# Antibody substitutions against a YubB ferredoxin-like domain-containing protein

Target, YubB ferredoxin-like domain-containing protein (residues unprefixed): MPNWCCGDLKIRGHIDDVKKFLDESIYQGGSITKNGDELELDNVSGHINGTRRCFIDSEYTECFYEDDNHQIIVVIPTEHAWGPYLQEFQVLSREFNVDFRFYGFERGGKFNCEFEILKGELTLNRIIGFNDYDWECPHPLMGG

Starting antibody Fv (heavy chain H:, light chain L:, each numbered sequentially): VH: QVQLQESGPGLVKPSETLSLTCTVSGFSVSDYELHWVRQAPGKGLEWLGVIFFTGKTEYNTPFTSRLTISVDTSKNQFSLKLSSVTAADTAVYYCARAENNSLDHWGQGTLVTVSS VL: EIVLTQSPDFQSVTPKEKVTITCRASQSVLRFLHWYQQKPDQSPKLLIKHATELESGIPSRFSGSGSGTDFTLTINSLEAEDAATYYCQQTFKLPDTFGQGTKLEIK

Every structure and binding verdict here comes from prediction, and none has been measured.

1. Does H:F52L help, hurt or make no difference? It is predicted to help greatly. In CDR-H2, the phenylalanine lies against R52, whereas leucine meets F55 on a target strand, perhaps an easier fit for a smaller hydrophobe. Elsewhere, L:F92 gains a backbone hydrogen bond with G50, and L:K93 leaves E24. This candidate becomes the parent.

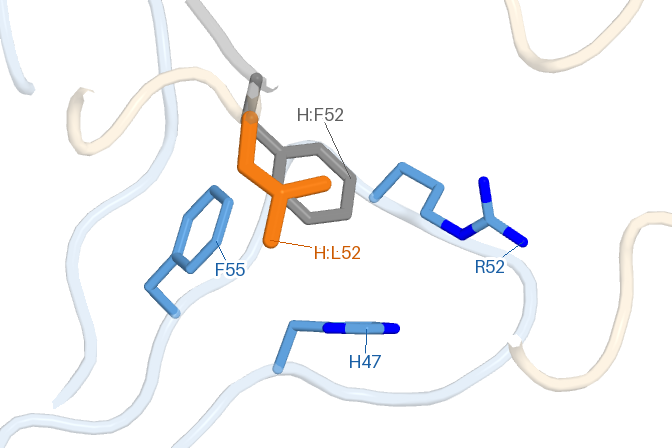
H:F52L beside H47, R52 and F55, with the old side chain gray, the new one orange and target residues blue. Throughout, dashed lines are the polar contacts of just the one model drawn; the discussion ignores those that don't recur across predictions.

2. How should L:F92W bind relative to the parent? Likely better. This CDR-L3 position keeps its contact with N49 and its backbone bond with G50, while tryptophan adds packing against the target's S25, G50 and L92. The larger ring plausibly covers more surface. The substitution is carried forward.

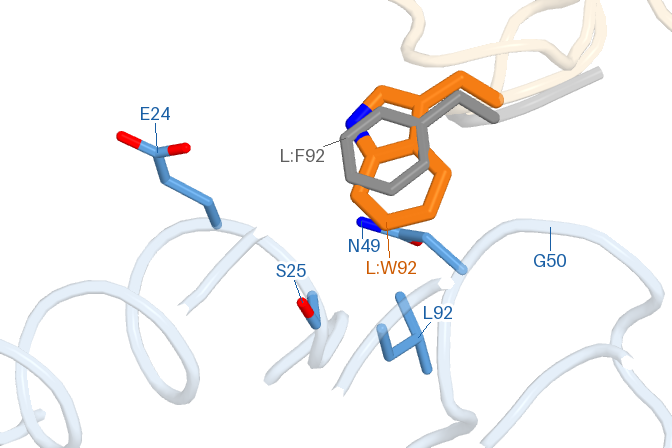
L:F92W with target residues S25, N49, G50 and L92.

3. True or false: H:F53L, H:N100E and H:N101L together strengthen binding? False; predicted binding weakens. H:L53 loses the ring's contacts with F55 and A81. In CDR-H3, H:E100 gains a hydrogen bond to Y85, but H:L101 trades bonds to the G50 and T51 backbone for packing against G50 and R52. Either loss could matter, and the parent stays.

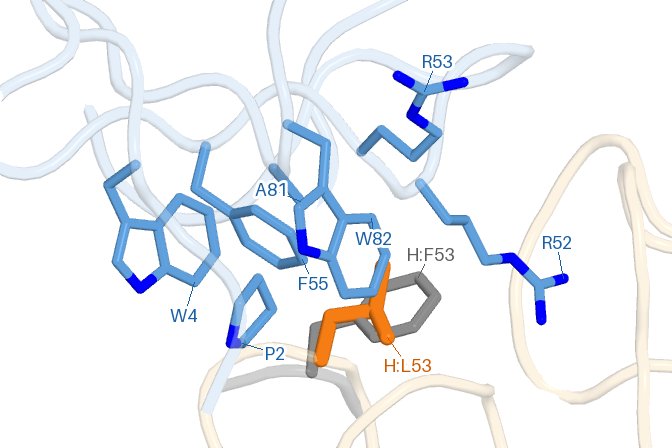
H:F53L among P2, R53, F55, A81 and W82.

4. Are H:F53Y, H:T54N and L:R31I together helpful, harmful or neutral? Helpful, by prediction. H:Y53 retains the ring's contacts with P2, R53, F55, A81 and W82, and H:N54 stays against W4 and F55. In CDR-L1, isoleucine settles onto hydrophobic V91, which arginine only grazes. The H:D31 backbone also gains a hydrogen bond to W82. No substitution can be credited alone, and all three enter the parent.

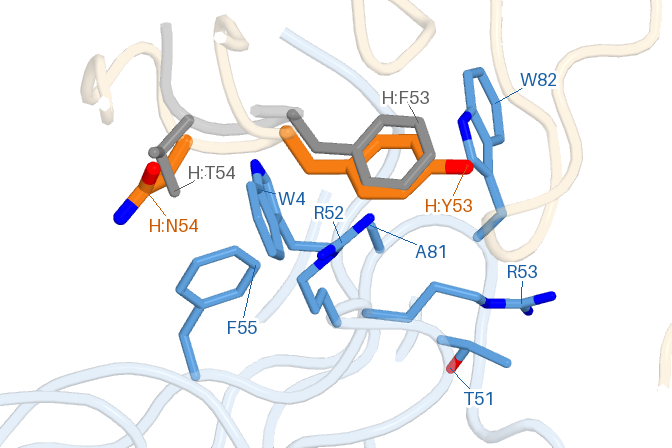
H:F53Y and H:T54N near W4, R53, F55 and W82.

5. What should we expect from H:E58L, L:I31F and L:T91Y together? Likely weaker binding than the parent's. H:L58 still touches Y27 but cannot make glutamate's hydrogen bonds to Y27 and Q28. L:F31 remains on V91, and L:Y91 turns a marginal contact with R52 into packing and a backbone hydrogen bond. The lost bonds or added bulk may be responsible; the parent is kept.

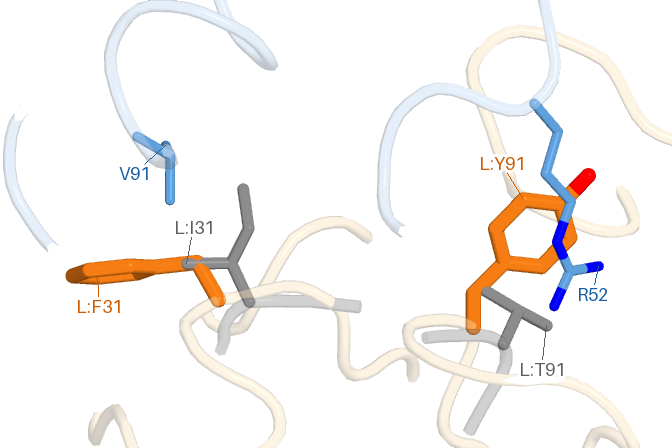
L:I31F and L:T91Y with R52 and V91.

6. Is it true that H:E33D strengthens binding? No; modelled binding gets weaker. The CDR-H1 glutamate forms a salt bridge with R52, which aspartate scarcely reaches, and H:S30 loses its hydrogen bond to the M1 backbone. Since the charge is unchanged, side-chain length seems to matter. Glutamate stays.

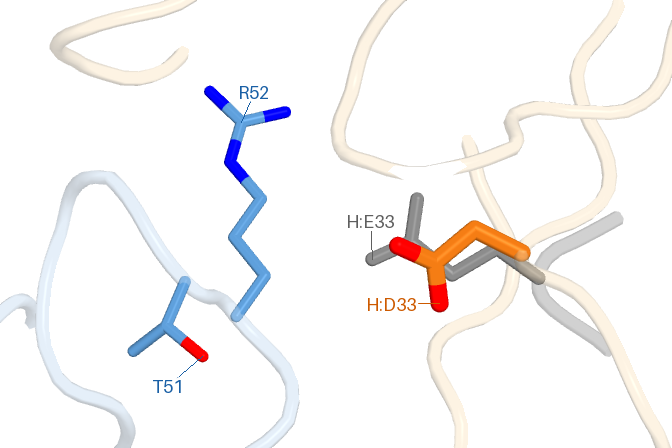
H:E33D beside T51 and R52.

7. Does L:L94I help, hurt or change little? It changes little in the prediction. Both isomers rest against Y27 and R52, suggesting that this CDR-L3 site tolerates either branching pattern. The parent keeps leucine.

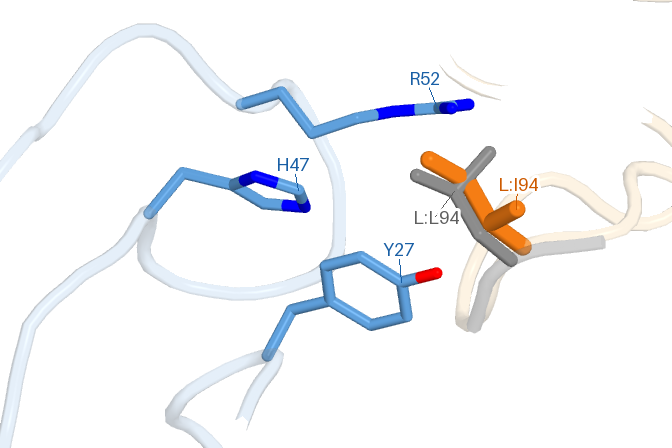
L:L94I near Y27, H47 and R52.

8. How is H:E33W expected to compare with the parent? Binding is likely much weaker. Tryptophan gives up the salt bridge for contacts with H47, R52 and F55 and a hydrogen bond to the R52 backbone. Meanwhile, the bonds from H:D31 to W82 and H:N100 to R53 disappear, so its bulk may unsettle neighbouring loops. The candidate is dropped.

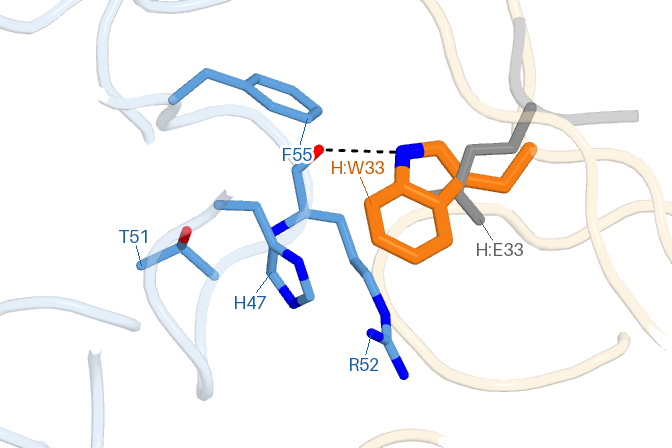
H:E33W among H47, T51, R52 and F55.

9. True or false: H:N101Q tightens binding? False; computed binding is essentially unchanged. The longer amide keeps the hydrogen bond to the G50 backbone, lets go of T51, touches R52 and bonds to E88, while L:F32 loses contact with E88. Gains and losses may cancel, and asparagine remains.

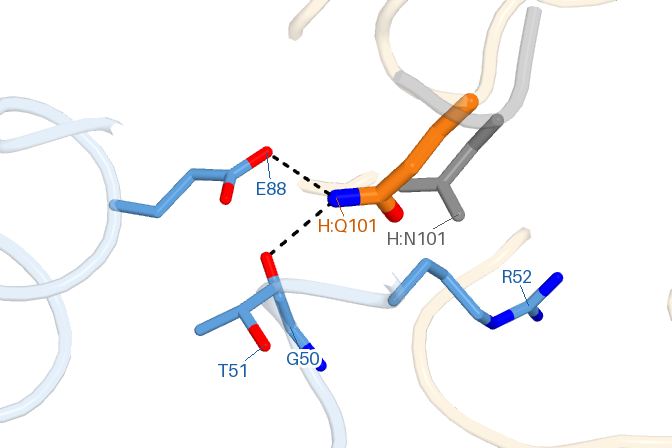
H:N101Q with G50, T51, R52 and E88.

10. How would you rate H:E33Q, H:H35T and H:E58M together: helpful, harmful or neutral? Neutral, as modelled. H:Q33 only brushes T51 and R52, without a salt bridge; H:T35 loses histidine's faint contact with R52; and H:M58 lies against Y27 without glutamate's hydrogen bonds. L:H50 gains contact with Y85, but the contacts do not readily explain why these losses are tolerated. The parent is unchanged.

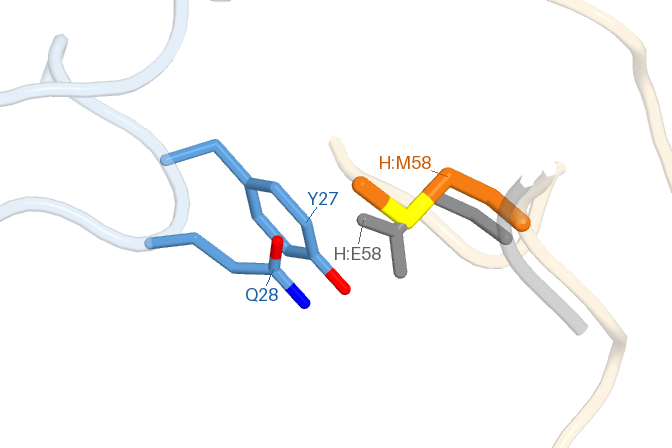
H:E58M beside Y27 and Q28.

11. What is the expected effect of H:E33H? Binding is likely impaired relative to the parent. Histidine touches R52 and bonds to its backbone instead of forming the salt bridge. As with tryptophan, H:D31 and H:N100 lose their bonds to W82 and R53, although H:N100 gains one to E88. A ring may fit poorly here, and it is not adopted.

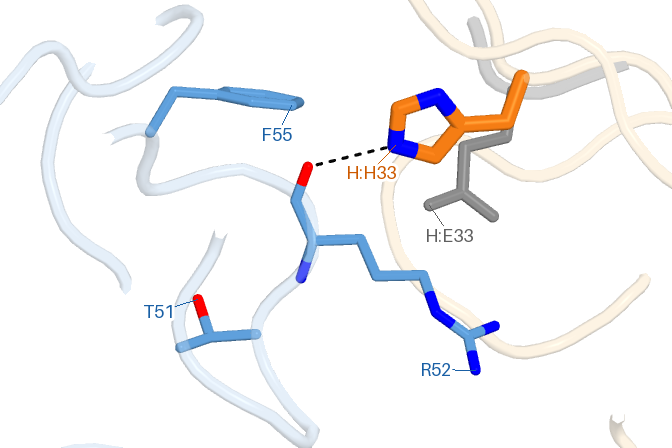
H:E33H near T51, R52 and F55.

12. Is it true that H:L52I, H:N100L and H:N101G together improve binding? No; it is predicted to weaken. H:I52 still meets F55. H:L100 exchanges contact with T51 and a hydrogen bond to R53 for packing against R53 and Y85, while H:G101 loses the bonds to the G50 and T51 backbone. This target loop may prefer polar partners, though no substitution is isolated. The parent stands.

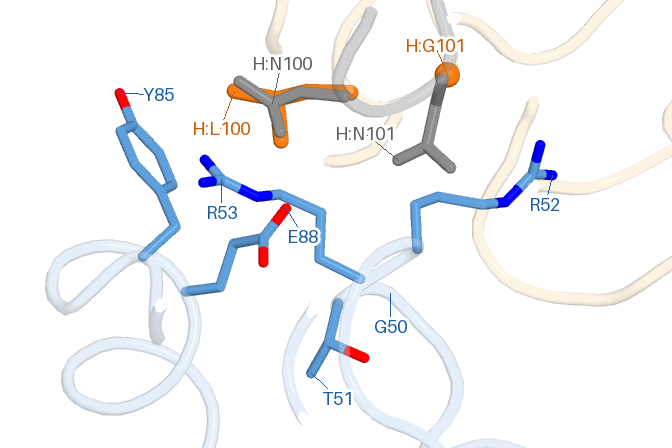
H:N100L and H:N101G with G50, T51, R53 and Y85.

13. Is H:Y53A a help, a hindrance or neither? A predicted hindrance. Alanine still touches F55 and W82 but loses P2, R53 and A81, and H:D31 disengages from W82. A methyl group is probably too small to span this patch, so tyrosine stays.

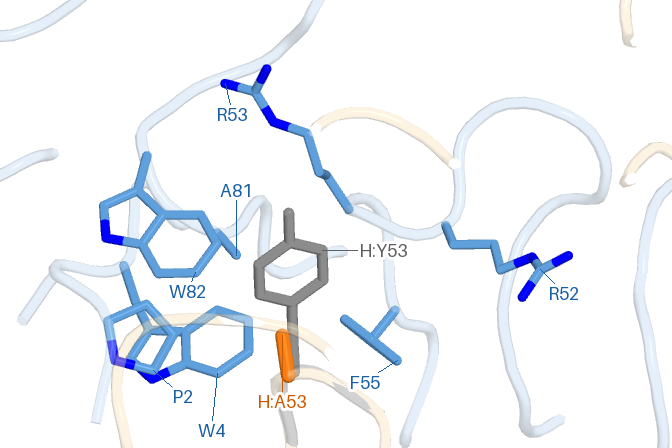
H:Y53A among P2, R53, F55, A81 and W82.

14. Where should H:E33R rank against the parent? Its predicted binding is far weaker. Arginine lies against R52, replacing a salt bridge with like charges that presumably repel. H:S30 and H:D31 also lose their hydrogen bonds to M1 and W82. The parent is retained.

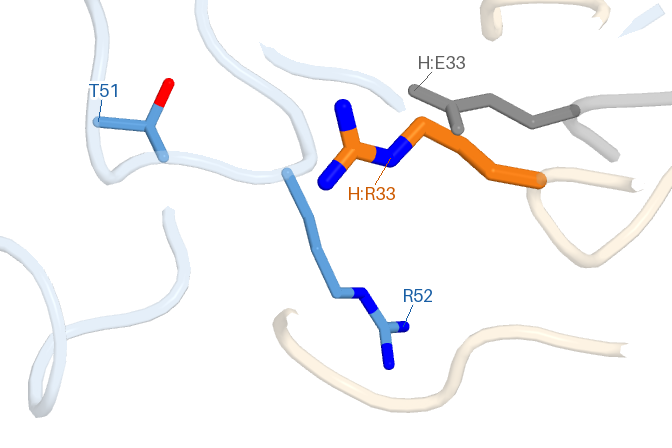
H:E33R beside T51 and R52.

The best design overall is candidate 4, which carries H:F52L, H:F53Y, H:T54N, L:R31I and L:F92W. It is predicted to bind far better than the start, with a confidently modelled interface.

Its sequence: VH: QVQLQESGPGLVKPSETLSLTCTVSGFSVSDYELHWVRQAPGKGLEWLGVILYNGKTEYNTPFTSRLTISVDTSKNQFSLKLSSVTAADTAVYYCARAENNSLDHWGQGTLVTVSS VL: EIVLTQSPDFQSVTPKEKVTITCRASQSVLIFLHWYQQKPDQSPKLLIKHATELESGIPSRFSGSGSGTDFTLTINSLEAEDAATYYCQQTWKLPDTFGQGTKLEIK

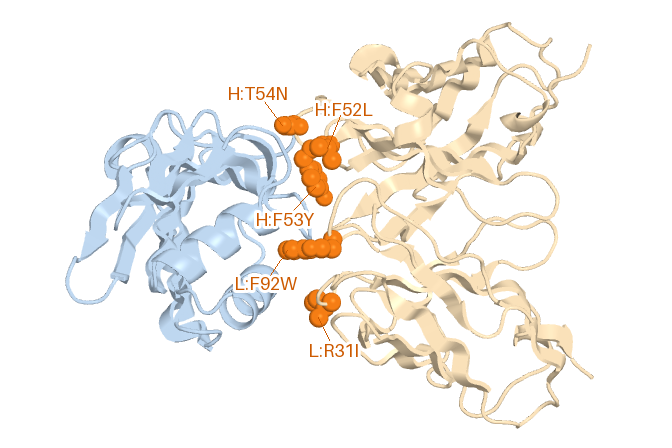
The whole final complex, with the target pale blue, the binder pale orange and side chains that differ from the start as orange spheres.

What, then, does this target want from a binder? The predictions favor close complementarity to its loop from N49 to R53. H:E33 and L:D96 form salt bridges with R52, while the amides of H:N100 and H:N101 hydrogen-bond to the loop. At H:33, size appears to matter alongside charge, since the similarly sized glutamine is tolerated in one combination. Glutamine also serves at H:101.

Around that loop, the predictions favor leucine over phenylalanine at H:52, an aromatic ring at H:53 spanning the patch around F55 and W82, and tryptophan at L:92. Either leucine or isoleucine suits L:94. H:N54 and L:I31 have support only as part of a group, and the hydrogen bonds of H:E58 appear dispensable in at least one setting.

They argue against a shorter acid or histidine at H:33, and most strongly against tryptophan or arginine there. They also disfavor alanine at H:53 and, on the less direct evidence of combined substitutions, replacing both CDR-H3 amides at once.